A methionine on a helix of the target, an SMI1/KNR4 family protein, offers a flexible hydrophobic side chain amid several aspartates. Together with a loop phenylalanine and a largely nonpolar patch of strands, it forms the site for the nanobody examined here. All structures and binding outcomes that follow are computed predictions, and none has been measured experimentally.

Target sequence: MTSEPPYADRFLGEFRELEHGNPDGPSLIAAVRSEGHPYEADLVRYLRAGSVLAATGSAVYDFLSPTGEFIDGLHLLTDGEWFWHTDLAHYVERYHVPVDDRFVDHARHRGWIPPQLCDDQLMQIADTLFPGDEA

Starting nanobody: DVQLQASGGGSVQAGGSLRLSCVASQNIFSYGTAGWYRQVPGSQRERVALISNRGTSYAGSVEGRFTISRDNAKNSIYLQMNNLKPEDSAVYYCRAIDLRSYWGQGTQVTVSS

In silico complex, binder last:
């Protein structure tokens, strides 16, 4: 057995303020910008077109909104190499929150269209991420 | 967190049938991906059958013989195993996935030739 976490640096939007984020991660509040990069519209479309790797029964609300605006169901999305939750696109679009430049370059190389992943590909990834016999 | 309990294992002769059940403590099967896995000692856990809102899929070795189903009112999934073979002998585990992976305790299936 290996102790190395798979895909350890391939999760986007791991903000400390979010329940589904990372308590050791960057601040969402500090990530807010007044304007987005020129590629923002392409990036938002790419993020929204990810394959659903894991669906949940939970919802996500806008943490930065004074009224807690509803965003979407909380799901884990992927393009086969990178992972993010359904609310990331909202923070990029509404608050111009930046994402990892390696991901931006990766998405640009794919022409801003994520691949269509089949059930077998998705379950192989899930078996790696969620093996269940490791704490 | 979600607790899963698997049951229904036992001993049968080849050609026989068994039905496995897995009950969840929460309503996870209505939206999450779930499935059955099996393991023999010394081998990796093998994916047997999956169910989600996208449909079902099966390992080639069990297709046509096993059927996965769910009953959301009972927070349960099932594995109907027909025409059982000695190579189906294993510990069977149910699994549910949302943002975490949840595993049931194993239930032993033993098929005698």
């Amino acid at each position: 057995m290996t102790s190395e976490p798979p895909y350890a640096d391939r999760f986007l939007g791991e903000f400390r303020e979010l329940e589904h984020g990372n308590p050791d991660g960057p601040s969402l509040i500090a990530a807010v910008r007044s304007e987005g990069h020129p590629y923002e519209a392409d990036l938002v479309r790419y993020l929204r077109a990810g394959s659903v790797l894991a669906a949940t029964g939970s919802a996500v609300y806008d943490f930065l909104s004074p009224t807690g605006e509803f965003i979407d169901g909380l799901h884990l999305l992927t393009d086969g190499e990178w992972f993010w939750h359904t609310d990331l696109a909202h923070y990029v679009e509404r608050y111009h929150v930046p994402v990892d430049d390696r991901f931006v370059d990766h998405a640009r190389h794919r022409g801003w269209i994520p691949p269509q992943l089949c059930d077998d590909q998705l379950m192989q990834i899930a078996d790696t991420l969620f093996p269940g016999d490791e704490a | 967190d979600v607790q899963l309990q698997a049951s229904g294992g036992g001993s049968v002769q080849a050609g026989g049938s068994l039905r496995l059940s897995c009950v969840a403590s929460q309503n996870i099967f209505s939206y999450g991906t779930a499935g059955w896995y099996r393991q023999v000692p010394g081998s990796q856990r093998e994916r047997v059958a999956l169910i989600s809102n996208r449909g079902t899929s099966y390992a080639g070795s069990v297709e046509g013989r096993f059927t996965i189903s769910r009953d959301n009112a009972k927070n349960s999934i099932y594995l109907q195993m027909n025409n059982l073979k000695p190579e189906d002998s294993a510990v069977y585990y149910c699994r549910a996935i949302d943002l975490r992976s949840y595993w049931g305790q194993g239930t032993q299936v033993t098929v005698s030739s």

Numbering is sequential along each chain, not by an antibody scheme. Initially, binder Thr33, Arg47, Leu50 and Ile97 surround that methionine, Met123, while CDR1 and CDR3 reach the strands. Each mutant is built on the running best, at first the starting nanobody, and compared with it.

## Mutant 1

Arg95→Lys/Asp98→Leu/Ser101→Thr is predicted to weaken binding. In the starting CDR3, Arg95 forms a salt bridge with target Asp127, both Arg95 and Ser101 hydrogen-bond to the backbone of target Phe130, and Asp98 rests against target Thr56. Lysine keeps the charge but may not span both partners as arginine does. The mutant cannot be placed reliably, so its own contacts are unknown.

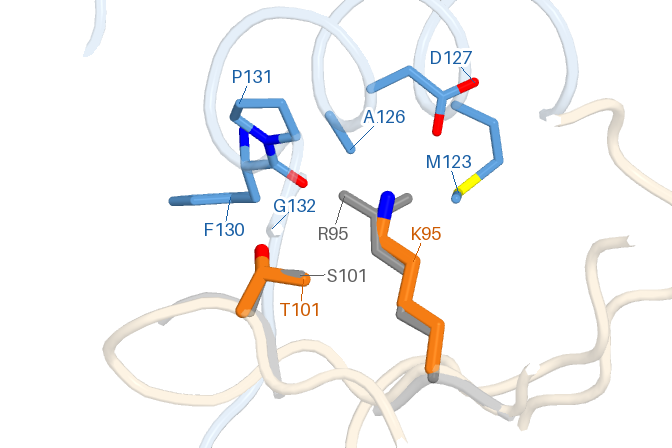
Arg95→Lys/Ser101→Thr is overlaid on the earlier pose, with old side chains gray, new ones orange and target residues, including Asp127 and Phe130, blue. These views use one predicted model apiece and draw its polar contacts as dashes; a bond that most other predictions lack is treated as absent in the text.

## Mutant 2

With Arg95→Gly/Leu99→Thr/Arg100→Asn, predicted affinity is lower. Binder Leu99 normally lies against target Thr56, Leu74 and Leu76, whereas Arg100 only grazes target Phe130. No dependable pose emerges, but glycine cannot make the salt bridge, and threonine offers the leucines less nonpolar surface.

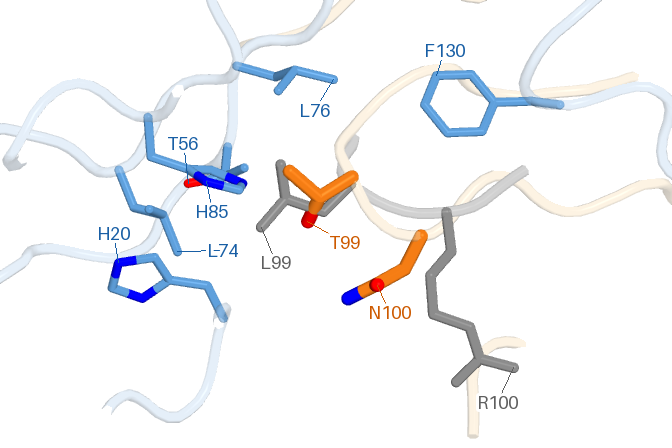
Leu99→Thr/Arg100→Asn is superimposed on the earlier pose near target Leu74, Leu76 and Phe130.

## Mutant 3

Ile97→Phe/Leu99→Phe/Ser101→Asp ranks worse, and its placement is uncertain. Binder Ile97 fits against target Met123 and Phe130, where a ring may be too bulky, and aspartate cannot donate a hydrogen bond as Ser101 can. Neither possibility can be separated from the change at position 99.

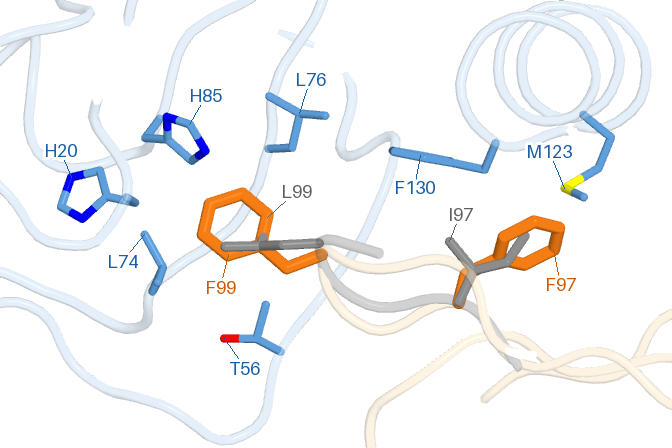
Ile97→Phe/Leu99→Phe is laid onto the earlier pose beside target Leu76, Met123 and Phe130.

## Mutant 4

Tyr31→Leu/Arg54→Asn/Leu99→Asp gives a poorer predicted binder with no reliable pose. Tyr31 in CDR1 had covered target Ala55, Thr56 and Gly57, and Arg54 in CDR2 had paired with target Asp119. Removing that charge pair and bringing a carboxylate toward the target's leucines are both plausible costs.

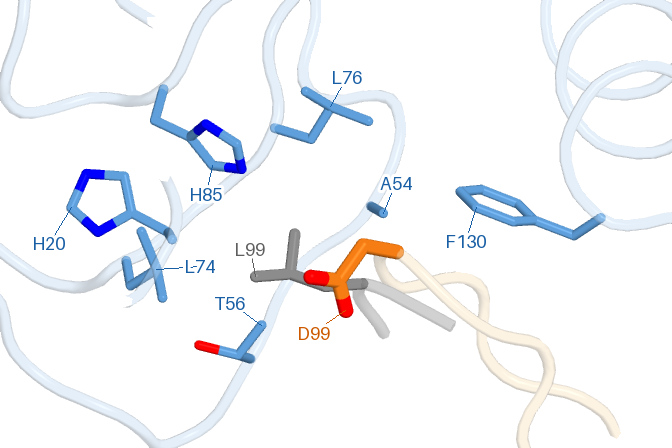
Leu99→Asp is shown with target Thr56, Leu74 and Leu76.

## Mutant 5

After Arg95→Leu/Arg100→Leu/Ser101→Asp, the modelled interaction gets weaker. The new contacts are unresolved, but the side chains that bonded to target Asp127 and the Phe130 backbone are gone. CDR3 also becomes more negative, which probably suits the acidic helix poorly.

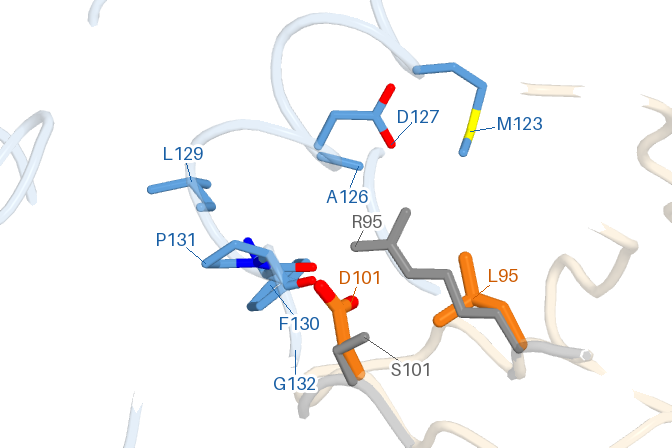
Arg95→Leu/Ser101→Asp is overlaid on the earlier pose near target Asp127 and Phe130.

## Mutant 6

Leu50→His/Arg54→Leu/Ile97→Val lowers predicted affinity. Binder Leu50 and Ile97 both touch target Met123, and their replacements are respectively more polar and shorter. Poorer packing there, or loss of the salt bridge to target Asp119, could be responsible, though no trustworthy pose is available to tell.

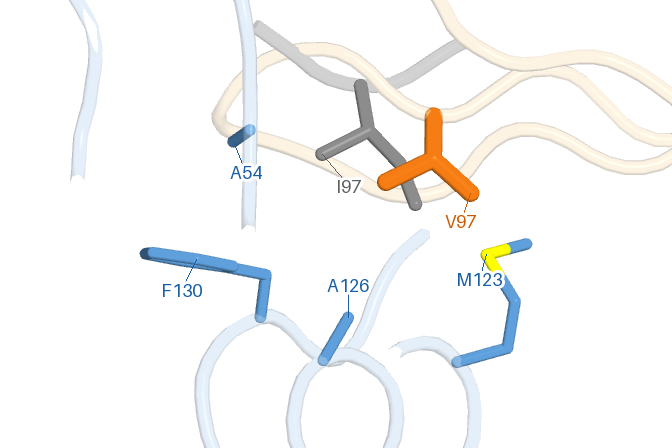
Ile97→Val appears beside target Met123 and Phe130.

## Mutant 7

Asp98→Phe alone ranks worse and leaves the binding geometry uncertain. The aspartate's packing against target Thr56 does little to explain this. It may instead help to shape the CDR3 turn.

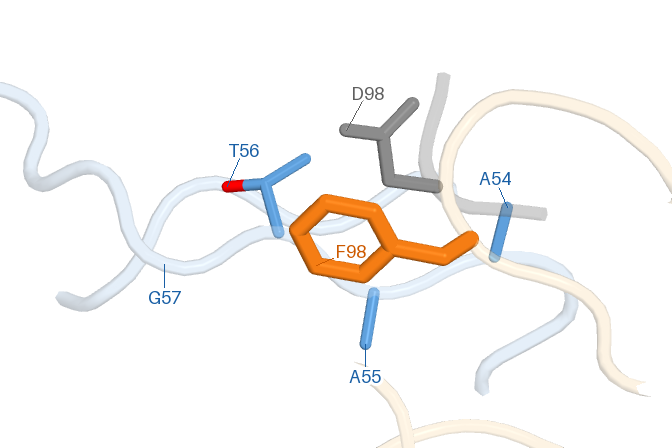
Asp98→Phe is drawn with target Ala54 through Gly57.

## Mutant 8

The single substitution Tyr31→Thr is predicted to weaken binding, and no clear pose results. Target Ala55, Thr56 and Gly57 are small residues over which a broad ring can lie, and threonine is probably too short to cover them.

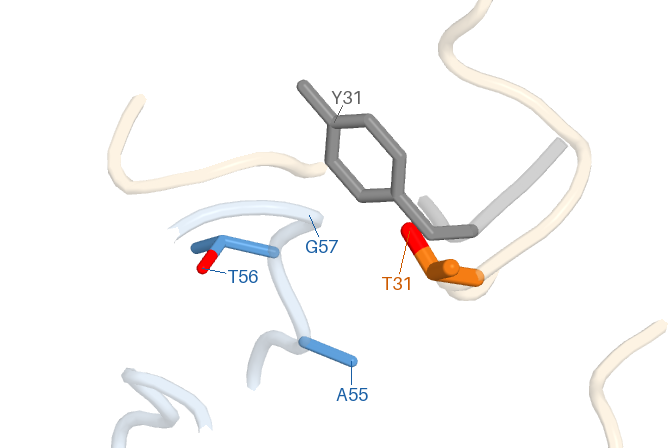
Tyr31→Thr is shown against target Ala55, Thr56 and Gly57.

## Mutant 9

Tyr31→Arg/Ile97→Met/Arg100→Phe is a poorer predicted binder. Flexible chains replace the ring over target Ala55 to Gly57 and the branched residue at target Met123. Whether the new phenylalanine reaches target Phe130 is unknown, since the complex is not modelled with confidence.

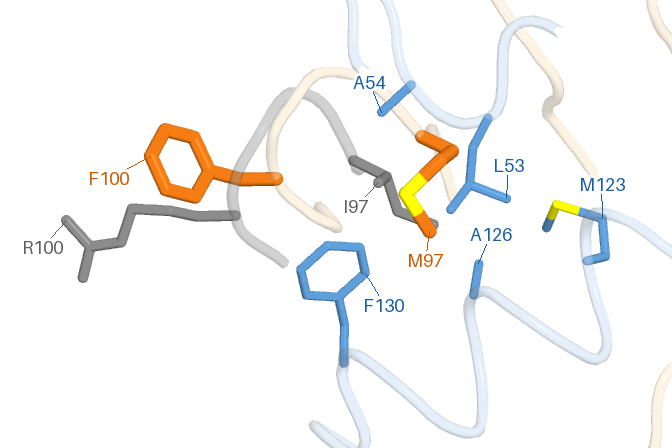
Ile97→Met/Arg100→Phe appears with target Met123, Ala126 and Phe130.

## Mutant 10

With Tyr31→His/Asp98→Met/Leu99→Val, the modelled interaction weakens, and the starting nanobody remains the running best. The original residues all meet target Thr56. Histidine and valine are smaller than the residues they replace and may cover the strands less well, although the pose is too uncertain to confirm it.

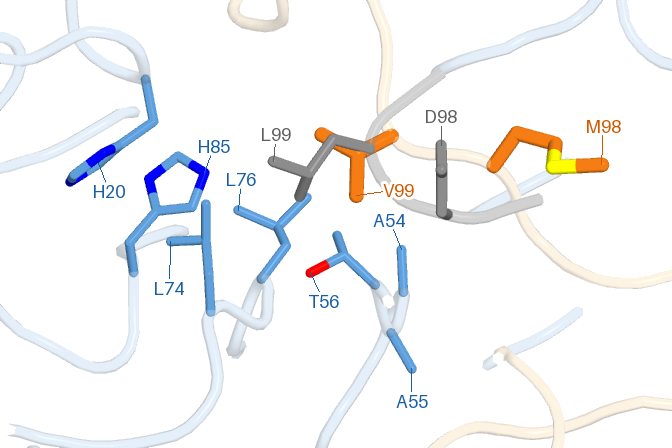
Asp98→Met/Leu99→Val is drawn near target Thr56, Leu74 and Leu76.

## Mutant 11

Leu99→Phe by itself is predicted to strengthen binding and becomes the running best. The ring keeps leucine's contacts with target Thr56, Leu74 and Leu76 and adds Ala54, His75 and His85, apparently filling the patch more completely. The same substitution was present in mutant 3, whose decline therefore probably arose from its companions or from the combination.

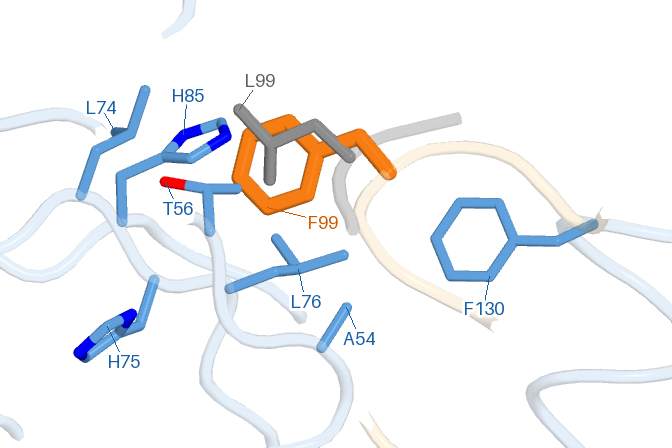
Leu99→Phe is shown among target Ala54, Thr56, Leu74, His75, Leu76 and His85.

## Mutant 12

Added to Phe99, Thr33→Ile/Ala34→Ser/Ser57→Glu ranks far better, and all three substitutions are carried forward. Binder Thr33 had by now only brushed target Met123, whereas Ile33 packs against Asp119, Leu122 and Met123. Position 34 makes no lasting contact before or after.

In CDR2, Ser57 had hydrogen-bonded to target Asp119. Glu57 lies against Cys118 and Asp119 and bonds to the backbone of Asp119 and Asp120. A carboxylate suits the free amide groups at the start of a helix, which may offset the nearby like charge of Asp119. Elsewhere, binder Arg47 regains a salt bridge to target Asp127 seen in the starting design, Leu50 meets target Asp120, and Ser52 bonds to target Asp119. No substitution can be credited individually.

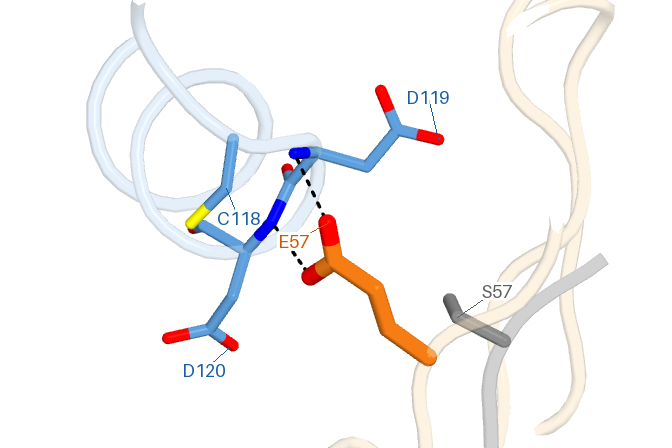
Ser57→Glu appears with target Cys118, Asp119 and Asp120.

## Mutant 13

For Tyr31→Phe/Asp98→Asn/Phe99→Tyr, predicted affinity is far lower. Phe31 keeps the tyrosine's contacts, and Asn98 turns a glancing approach into packing on target Ala54 and Ala55, with a hydrogen bond to the latter's backbone. Tyr99 gains target Ala55 and Phe130 but leaves Leu74, His75 and His85, perhaps to accommodate its hydroxyl.

Binder Arg47 also loses its salt bridge to target Asp127, and Arg95 and Ser101 lose their bonds to the Phe130 backbone. New contacts from Ile97 to target Ala126 and from Ser101 to target Pro131 apparently do not compensate.

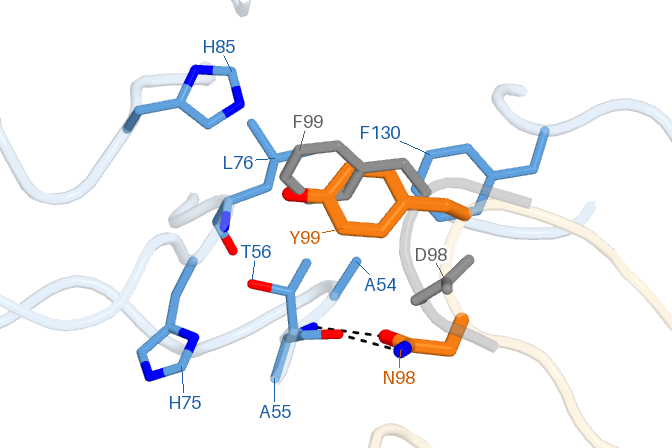
Asp98→Asn/Phe99→Tyr is drawn with target Ala54, Ala55, Leu76 and Phe130.

## Mutant 14

Arg95→His/Ile97→Leu/Arg100→Lys makes the modelled interaction much weaker, with no credible pose. Histidine, shorter and mostly neutral, is unlikely to reproduce arginine's links to target Asp127 and Phe130. Leucine may also fit target Met123 differently, while position 100 had little contact to lose.

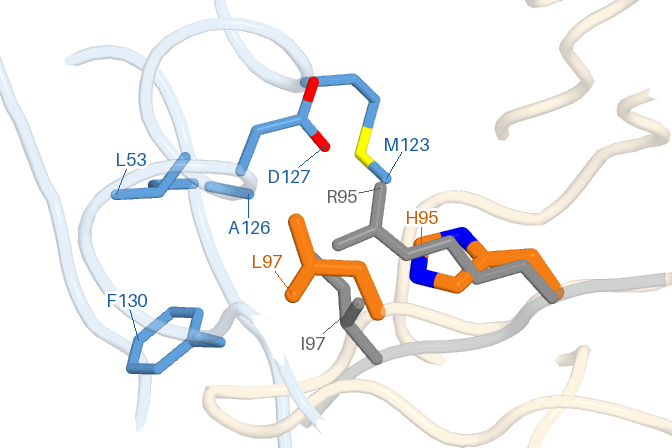
Arg95→His/Ile97→Leu is superimposed on the earlier pose near target Met123, Asp127 and Phe130.

## Mutant 15

Asp98→Asn alone ranks far worse and cannot be positioned reliably. Asp98 only skims target Ala54, Ala55, Thr56 and Phe130, so contacts do not explain the loss. Because asparagine is similar in size, the charge may matter, perhaps for loop conformation. This substitution may also have contributed to the decline of mutant 13.

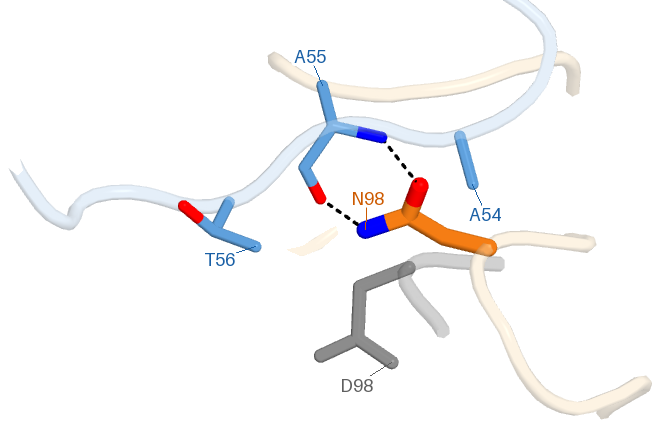
Asp98→Asn is shown beside target Ala54, Ala55 and Thr56.

## The design and its site

The best design overall is mutant 12, carrying Thr33→Ile/Ala34→Ser/Ser57→Glu/Leu99→Phe. It ranks far better than the start, and its interface is predicted with moderate confidence.

Final sequence: DVQLQASGGGSVQAGGSLRLSCVASQNIFSYGISGWYRQVPGSQRERVALISNRGTEYAGSVEGRFTISRDNAKNSIYLQMNNLKPEDSAVYYCRAIDFRSYWGQGTQVTVSS

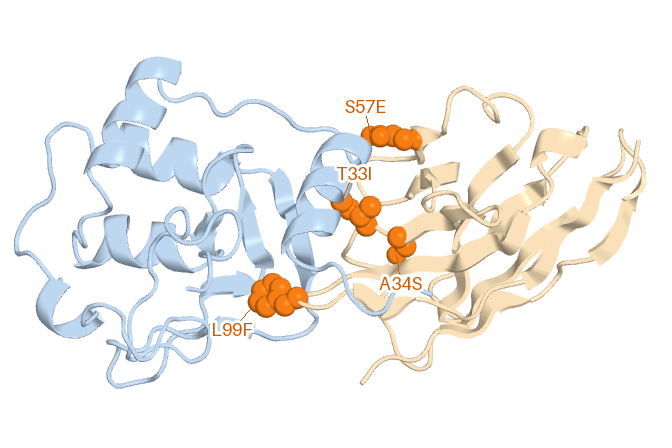
The final complex has the target in pale blue and the binder in pale orange, with side chains that differ from the start as orange spheres.

Over the target's strands, the predictions favor phenylalanine at binder position 99, the only gain isolated by a single substitution, and retention of Tyr31. Along the helix, they favor nonpolar Ile33, Leu50 and Ile97 around target Met123, with Glu57 at the helix start, although Ile33, Ser34 and Glu57 are supported only as a set. Binder Arg47, Arg54 and Arg95 complement the target's aspartates, while Arg95 and Ser101 hold the backbone of target Phe130.

Every mutant that replaces Arg54, Arg95, Ile97, Arg100 or Ser101, or puts a smaller or more polar residue at 99, ranks worse, though always alongside other changes. The predictions argue most directly against shrinking Tyr31 to threonine and against replacing Asp98, where aspartate is favored despite its slight contact with the target.